# Interface edits in an antibody Fv against a UPF0058 family protein

The starting design was an antibody Fv modelled against a largely helical surface of a UPF0058 family protein from Natrialbaceae. No design was made or assayed, and all structures and outcomes were computed.

Target sequence: MREQELINLHALLFEVRASLEREDGVPSSSFEDYDAQPVRPAHIHRRKEAHERAIDLLLNDIVDCVQRRPPPDQTIPT

Starting design: VH: QVQLVQSGAEVKKPGASVKVSCKGSGYTFAFQPVHWVRQAPGQRLEWIGEIRPLILLTKYNQKFKGRVTLTVDISASTAYMELSSLRSEDTAVYYCARAVKPRGPRMFSIWGQGTLVTVSS VL: DVVMTQSPLSLPVTPGEPASISCRSSQSLDDSNGYSSLNWYLQKPGQSPQLLIYGVSNRFSGVPDRFSGSGSGTDFTLKISRVEAEDVGVYYCMQINPDSTTFGQGTKVEIK

The predicted pose of the binder on its target:
Amino acid sequence: MREQELINLHALLFEVRASLEREDGVPSSSFEDYDAQPVRPAHIHRRKEAHERAIDLLLNDIVDCVQRRPPPDQTIPT
Amino acid sequence: QVQLVQSGAEVKKPGASVKVSCKGSGYTFAFQPVHWVRQAPGQRLEWIGEIRPLILLTKYNQKFKGRVTLTVDISASTAYMELSSLRSEDTAVYYCARAVKPRGPRMFSIWGQGTLVTVSS
Amino acid sequence: DVVMTQSPLSLPVTPGEPASISCRSSQSLDDSNGYSSLNWYLQKPGQSPQLLIYGVSNRFSGVPDRFSGSGSGTDFTLKISRVEAEDVGVYYCMQINPDSTTFGQGTKVEIK
Repeated sequence: MREQELINLHALLFEVRASLEREDGVPSSSFEDYDAQPVRPAHIHRRKEAHERAIDLLLNDIVDCVQRRPPPDQTIPT
Repeated sequence: QVQLVQSGAEVKKPGASVKVSCKGSGYTFAFQPVHWVRQAPGQRLEWIGEIRPLILLTKYNQKFKGRVTLTVDISASTAYMELSSLRSEDTAVYYCARAVKPRGPRMFSIWGQGTLVTVSS
Repeated sequence: DVVMTQSPLSLPVTPGEPASISCRSSQSLDDSNGYSSLNWYLQKPGQSPQLLIYGVSNRFSGVPDRFSGSGSGTDFTLKISRVEAEDVGVYYCMQINPDSTTFGQGTKVEIK
């Protein structure tokens, strides 16, 4: 994925998080893994690898939040 | 139901390459990492690496760095592991597994059935 | 890398008696949320590993009550309160973190 596309995806996923927090009542503590690292979508001068790691953490937290009461064996809803 | 179905057993000569496939169904393939693990006869389970399909982010066990390539075909919901420059000690059952993080701890809840790769002269 | 060390490596047991398996990690497995991604698997001969315990102490769906896990930081234990014949196999502890996944050596549990 090209660097600009990756930054755009990072920004999109961050807006998904913001919507989950505002509209679905998801607590900010659900995103502590993402919040523990400094890279944000606006940091366009940070390396591609830094945005990749931020996106990886953000996806983990988003996917976990959209599962309403996951049993350990259950897949994430599509 | 969530399933991971792997390609069939392979017999290879030393120096060749092998490519094992892992087809996922019953979940959104693009959003979940796929892990690869192997087990040589009588040995412990050994992690090879992982790939997050959506951004093609790979992480490799340093032991396999330079010999292993993880890829995906999102439209086919299929992950691939290619191991090159095969040696007899690469004889093992190769597994794919799906990692999940439901409200906290990560786990491998779903495993493929395994693919026996035999490397012999 | 996180090194996972199990003991014992071989555990012959009499049916109906308890069994205990130890797993030690070279660094703390606690995450920033207070969870530890320490899992226990059973591998029976010719089968894929099956998940028993995830997140230190949570039994996976369908796992009998005789299996329990405990621990924190670097020290973890799997207990089987009364070993049954179907419990034979190799038990692995496993850690998963953002950088790597590592397994213990395995503990072979067998009926004597």

Binder residues are marked heavy or light, and all others belong to the target. Numbering is sequential along each chain.

The Fv sat mainly on CDR-H2. Heavy R52 and K59 formed salt bridges with D56, while heavy L54, I55 and L57 together covered L6, E52, I55, D56 and L59 of the target. Heavy Q32 in CDR-H1 rested on V63. In CDR-H3, heavy K101 paired with D33 and D61, and heavy P102 lay against P70. Each candidate was compared with the best design so far, termed the parent sequence.

## 1. Heavy L54R + heavy S109T

Applied to the starting design, heavy L54R + S109T was predicted to disfavor binding and was dropped. Heavy L54 had rested on L59, heavy S109 had no stable contact, and the candidate could not be placed reliably. A charge beside a leucine was a plausible cause, although the edits were not separated.

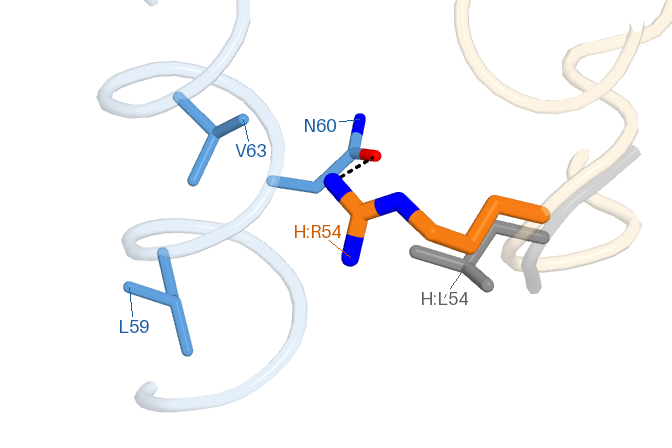
Heavy L54R near target L59, N60 and V63, with the old binder laid onto the new pose (old side chain gray, new orange, target residues blue). Only one of the repeated predictions is pictured each time, with dashes for its possible hydrogen bonds; the text follows the consensus of the predictions, so the two can differ.

## 2. Heavy L57Y + light S32N

After heavy L57Y + light S32N, the binder was expected to bind much as before. The tyrosine kept the leucine's contacts with E52 and D56 and added R53, while heavy R103 gained R68. In CDR-L1, light N32 lost the serine's marginal contact with E32. The added packing brought no net advantage, and neither edit was kept.

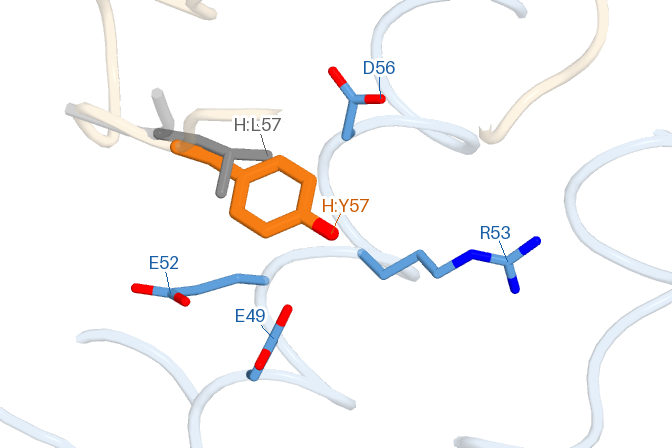
Heavy L57Y with target E49, E52, R53 and D56.

## 3. Heavy P102Y

Heavy P102Y strengthened predicted binding and entered the parent sequence. The proline had touched P70, whereas the tyrosine lay against Q67 and P71. Heavy K101 also gained packing on N60, and the heavy G104 backbone hydrogen-bonded to D64. The larger ring, or release from proline's backbone constraint, may have let CDR-H3 settle along the helix.

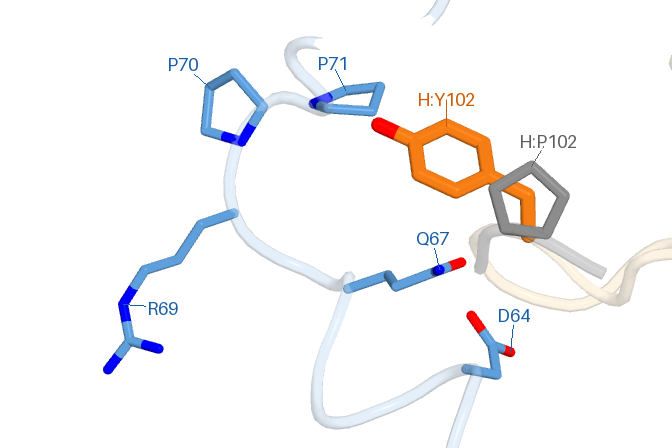
Heavy P102Y with target D64, Q67, P70 and P71.

## 4. Heavy R52Y

In the parent sequence, heavy R52Y strongly disfavored modelled binding and was rejected. The arginine had formed a salt bridge with D56, hydrogen-bonded to its backbone and to N60, and lain across D56 and L59. With tyrosine, no dependable pose emerged, probably because a neutral ring could not reproduce this network.

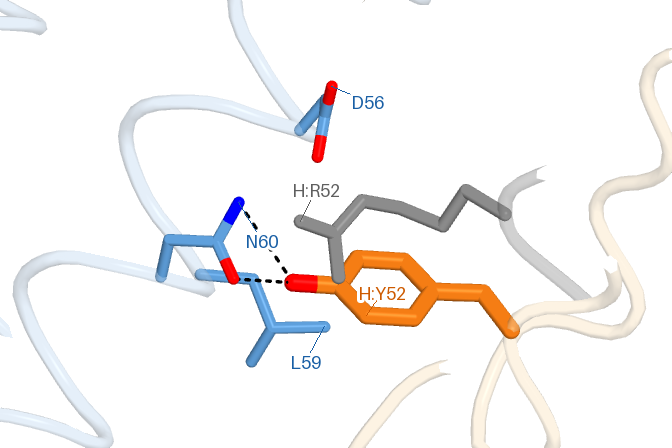
Heavy R52Y with target D56, L59 and N60.

## 5. Light N33Q + light S61Y

After light N33Q + S61Y, the binder was expected to bind more loosely, and the pair was discarded. Light Q33 preserved the asparagine's hydrogen bond and packing with E32, but light Y61 in CDR-L2 lost the serine's contact with Q74. That loss may have contributed, though neither edit was examined alone.

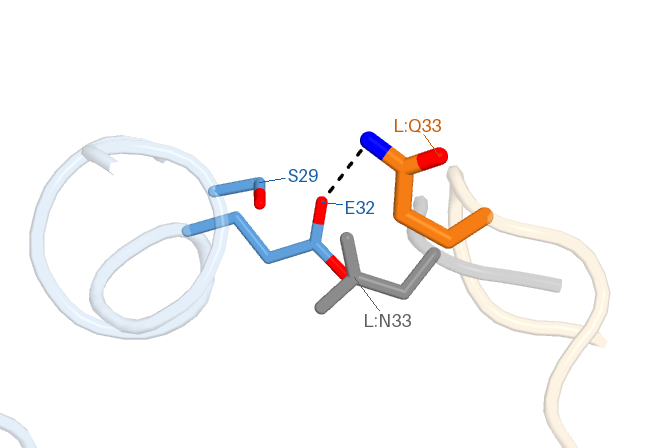
Light N33Q with target S29 and E32.

## 6. Heavy R103N

Heavy R103N left predicted binding essentially unchanged, and the parent sequence stood. This CDR-H3 position kept its backbone hydrogen bond to D64, which needs no particular side chain. Its bond to the R68 backbone disappeared, apparently at little cost.

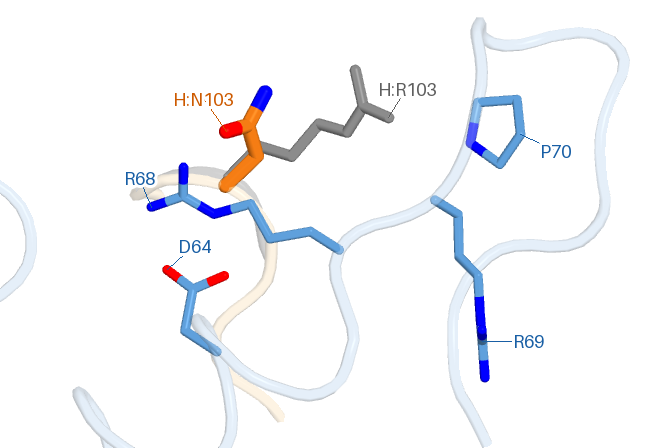
Heavy R103N with target D64, R68, R69 and P70.

## 7. Heavy I55K + heavy L57R

Applied together, heavy I55K + L57R was computed to disfavor binding greatly and was rejected. The isoleucine had covered target L6, E52 and I55, and the leucine E52 and D56. The candidate had no well-defined placement. Despite the nearby acids, positive charges seemed a poor substitute for nonpolar packing here.

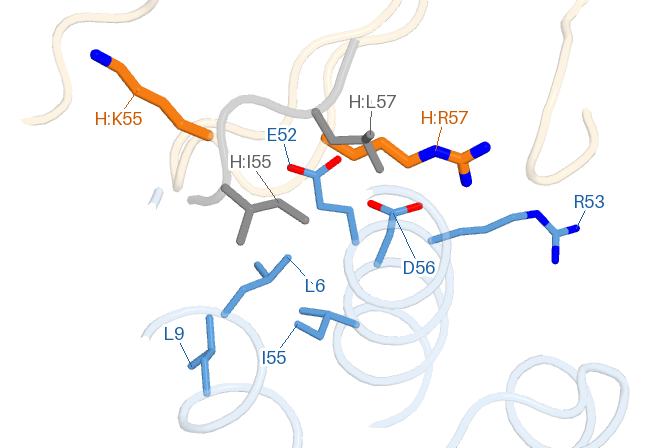
Heavy I55K + L57R with target L6, E52, I55 and D56.

## 8. Heavy V100T + light D30L

After heavy V100T + light D30L, the binder was expected to bind more tightly, and both edits were carried forward. Unlike valine, the similarly shaped threonine offered a hydroxyl, and it hydrogen-bonded to Q67. Light position 30 had no persistent contact before or after.

The pose shifted: the heavy K101 backbone bonded to Q67 and heavy R103 met R68, while heavy R106 lost a salt bridge with D33. The new bonds may have helped, as may removing a negative charge from a binder facing an acidic surface.

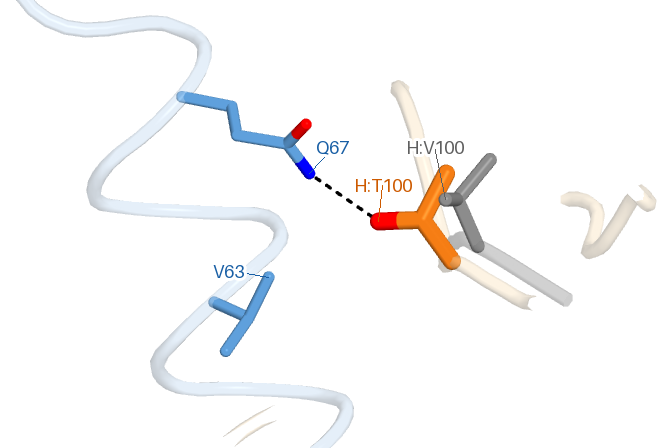
Heavy V100T with target V63 and Q67.

## 9. Heavy R103N + light D31N

Heavy R103N + light D31N strengthened modelled binding, and the candidate became the parent sequence. Heavy N103 retained the contacts with D64 and R68, and heavy Y102 gained R68. In CDR-L1, light D31 had held a negative charge close to D33, which the neutral asparagine merely grazed. Relief of repulsion was the likelier explanation, since heavy R103N alone had been neutral, albeit in an earlier parent sequence.

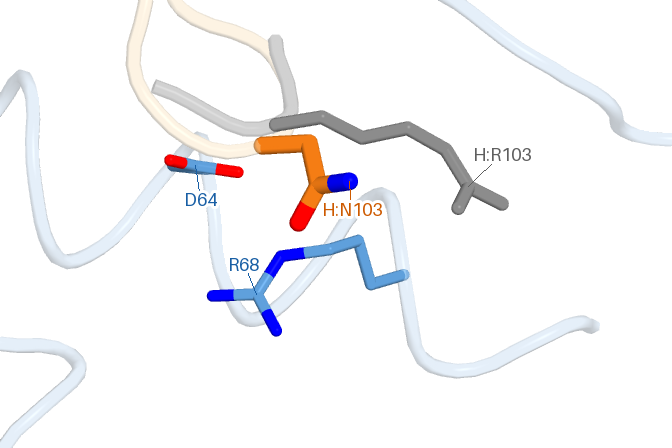
Heavy R103N with target D64 and R68.

## 10. Heavy F31L

Applied to the parent sequence, heavy F31L was predicted to be binding-neutral and was not adopted. Both side chains only brushed L59 and V63, suggesting that this CDR-H1 position had little need of an aromatic ring.

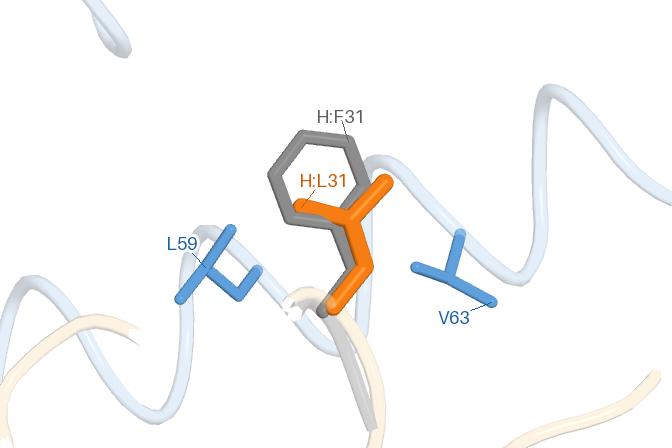
Heavy F31L with target L59 and V63.

## 11. Heavy K59N + heavy R106H

After heavy K59N + R106H, computed binding stayed about the same, and neither edit was retained. The salt bridge from heavy K59 to D56 vanished. Heavy H106 settled against N60, which the arginine had scarcely reached, and heavy F31 closed onto L59. Either the bridge mattered little or the new packing offset its loss.

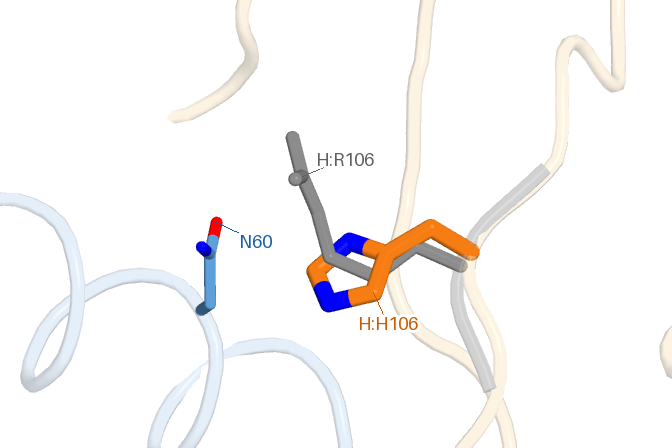
Heavy R106H with target N60.

## 12. Heavy F31L + heavy Q32F

Heavy F31L + Q32F sharply weakened predicted binding and was discarded. Heavy F31 had skimmed L59 and V63, and heavy Q32 had rested on V63, but the edited complex could not be modelled with confidence. Because heavy F31L alone had been tolerated, suspicion fell on the new phenylalanine.

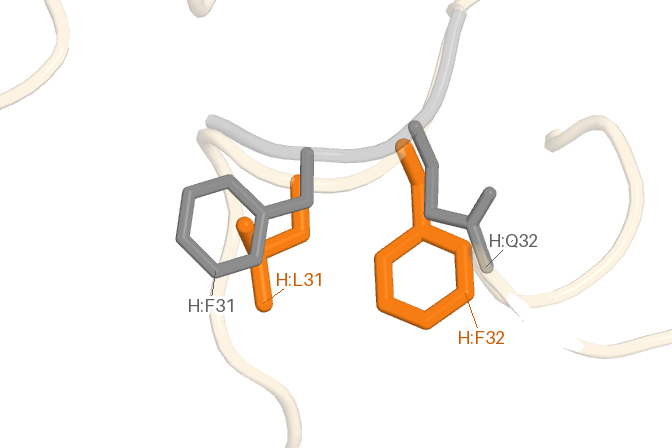
Heavy F31L + Q32F, with the old binder laid onto the new pose and no target residue close enough to be drawn.

## 13. Heavy P33K + heavy S109D

In the parent sequence, heavy P33K + S109D was modelled as binding-neutral and was set aside. Neither original residue had a lasting contact, nor did heavy D109. Heavy K33 in CDR-H1 formed a salt bridge with D56, and heavy I55 reached M1. However, heavy K59 lost its bridge to D56 and heavy R52 its packing there, so the new lysine seemed to compete for an occupied partner.

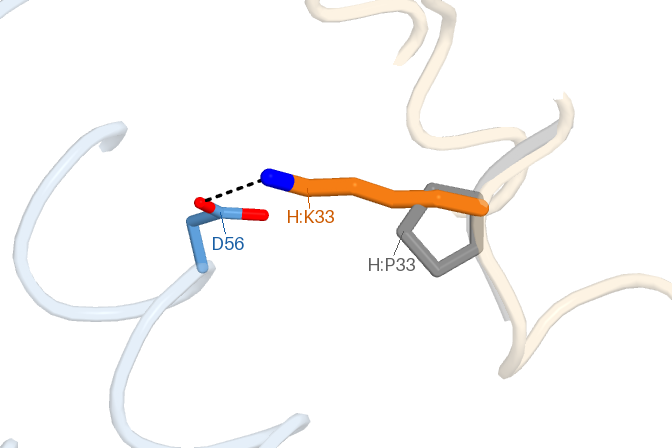
Heavy P33K with target D56.

## 14. Heavy A99G + heavy R106K

After heavy A99G + R106K, the binder was expected to bind far more loosely, and the candidate was rejected. Heavy position 99 still lacked a stable contact, and heavy position 106 still only grazed N60, so the contacts did not explain the result. Glycine may have made CDR-H3 too flexible.

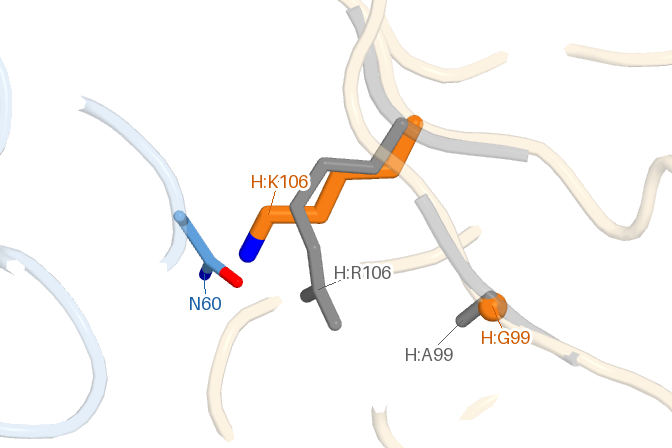
Heavy A99G + R106K with target N60.

## 15. Heavy Q32F + heavy P53V

Heavy Q32F + P53V greatly weakened computed binding and was dropped. The glutamine against V63 was again replaced, and again the placement became uncertain. Heavy P53 had no regular target partner but may have shaped CDR-H2, so either edit could have contributed.

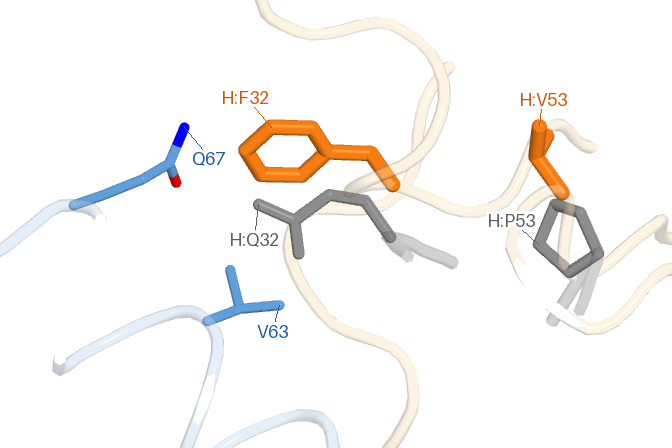
Heavy Q32F + P53V with target V63 and Q67.

## 16. Heavy R98Q + light D99Y

Applied to the parent sequence, heavy R98Q + light D99Y was predicted to disfavor binding strongly and was not kept. The CDR-L3 salt bridge from light D99 to R53 was lost, as was the faint contact of heavy R98 with Q67. Q67 also lost its bond to the heavy K101 backbone and its packing with heavy Y102. Both the missing charge pair and a disturbed CDR-H3 were plausible causes.

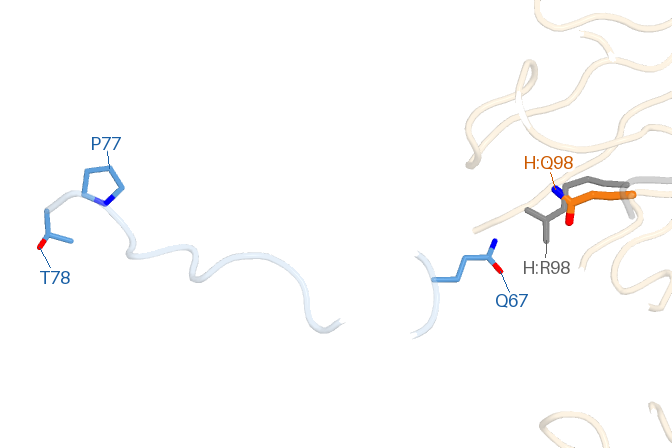
Heavy R98Q with target Q67, P77 and T78.

## 17. Heavy Q32F

After heavy Q32F alone, the binder was expected to bind much more loosely, and the parent sequence stood. Replacing the glutamine on V63 left no credible pose, so this edit could have accounted for both earlier losses involving it. Although V63 is nonpolar, the space beside it probably could not accommodate a rigid ring.

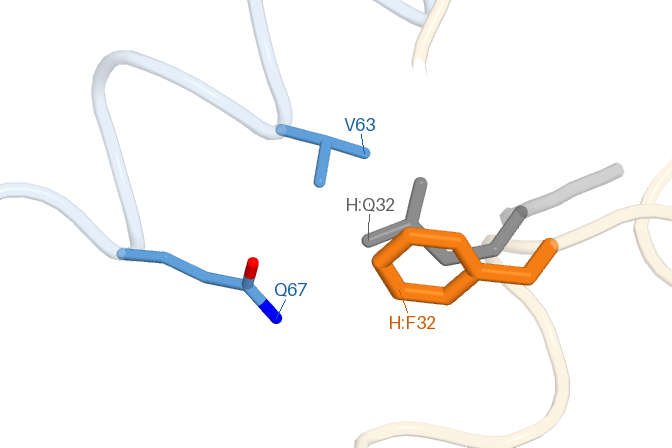
Heavy Q32F with target V63 and Q67.

## The resulting design and the target's preferences

The best design was candidate 9, carrying heavy V100T + P102Y + R103N and light D30L + D31N. Its interface was modelled confidently, and its predicted binding was far better than that of the starting design.

Final design: VH: QVQLVQSGAEVKKPGASVKVSCKGSGYTFAFQPVHWVRQAPGQRLEWIGEIRPLILLTKYNQKFKGRVTLTVDISASTAYMELSSLRSEDTAVYYCARATKYNGPRMFSIWGQGTLVTVSS VL: DVVMTQSPLSLPVTPGEPASISCRSSQSLLNSNGYSSLNWYLQKPGQSPQLLIYGVSNRFSGVPDRFSGSGSGTDFTLKISRVEAEDVGVYYCMQINPDSTTFGQGTKVEIK

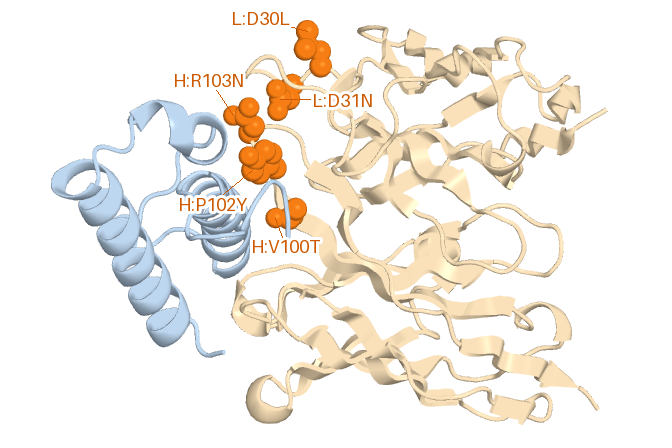
The whole final complex, with the target pale blue, the binder pale orange and side chains that differ from the start as orange spheres.

The predictions favored a CDR-H2 anchor, with arginine at heavy 52 engaging D56 and N60, and nonpolar side chains at heavy 54, 55 and 57 covering the patch around target L6, L9, E52, I55 and L59. In CDR-H3, they favored tyrosine at heavy 102 against Q67 and R68. The best design combined it with a small hydrogen-bonding residue at heavy 100 for Q67, lysine at heavy 101 for D33 and D61, and backbone bonds from heavy 103 and 104 to D64. On the evidence of paired edits, the light chain was best served by neutral residues at 30 and 31 and an acid at 99 facing R53.

The predictions argued most directly against phenylalanine in place of heavy Q32 and tyrosine in place of heavy R52. They also disfavored positive charges in the nonpolar part of CDR-H2 and the seemingly conservative heavy A99G + R106K. Acidic as this surface was, adding positive side chains never improved predicted binding.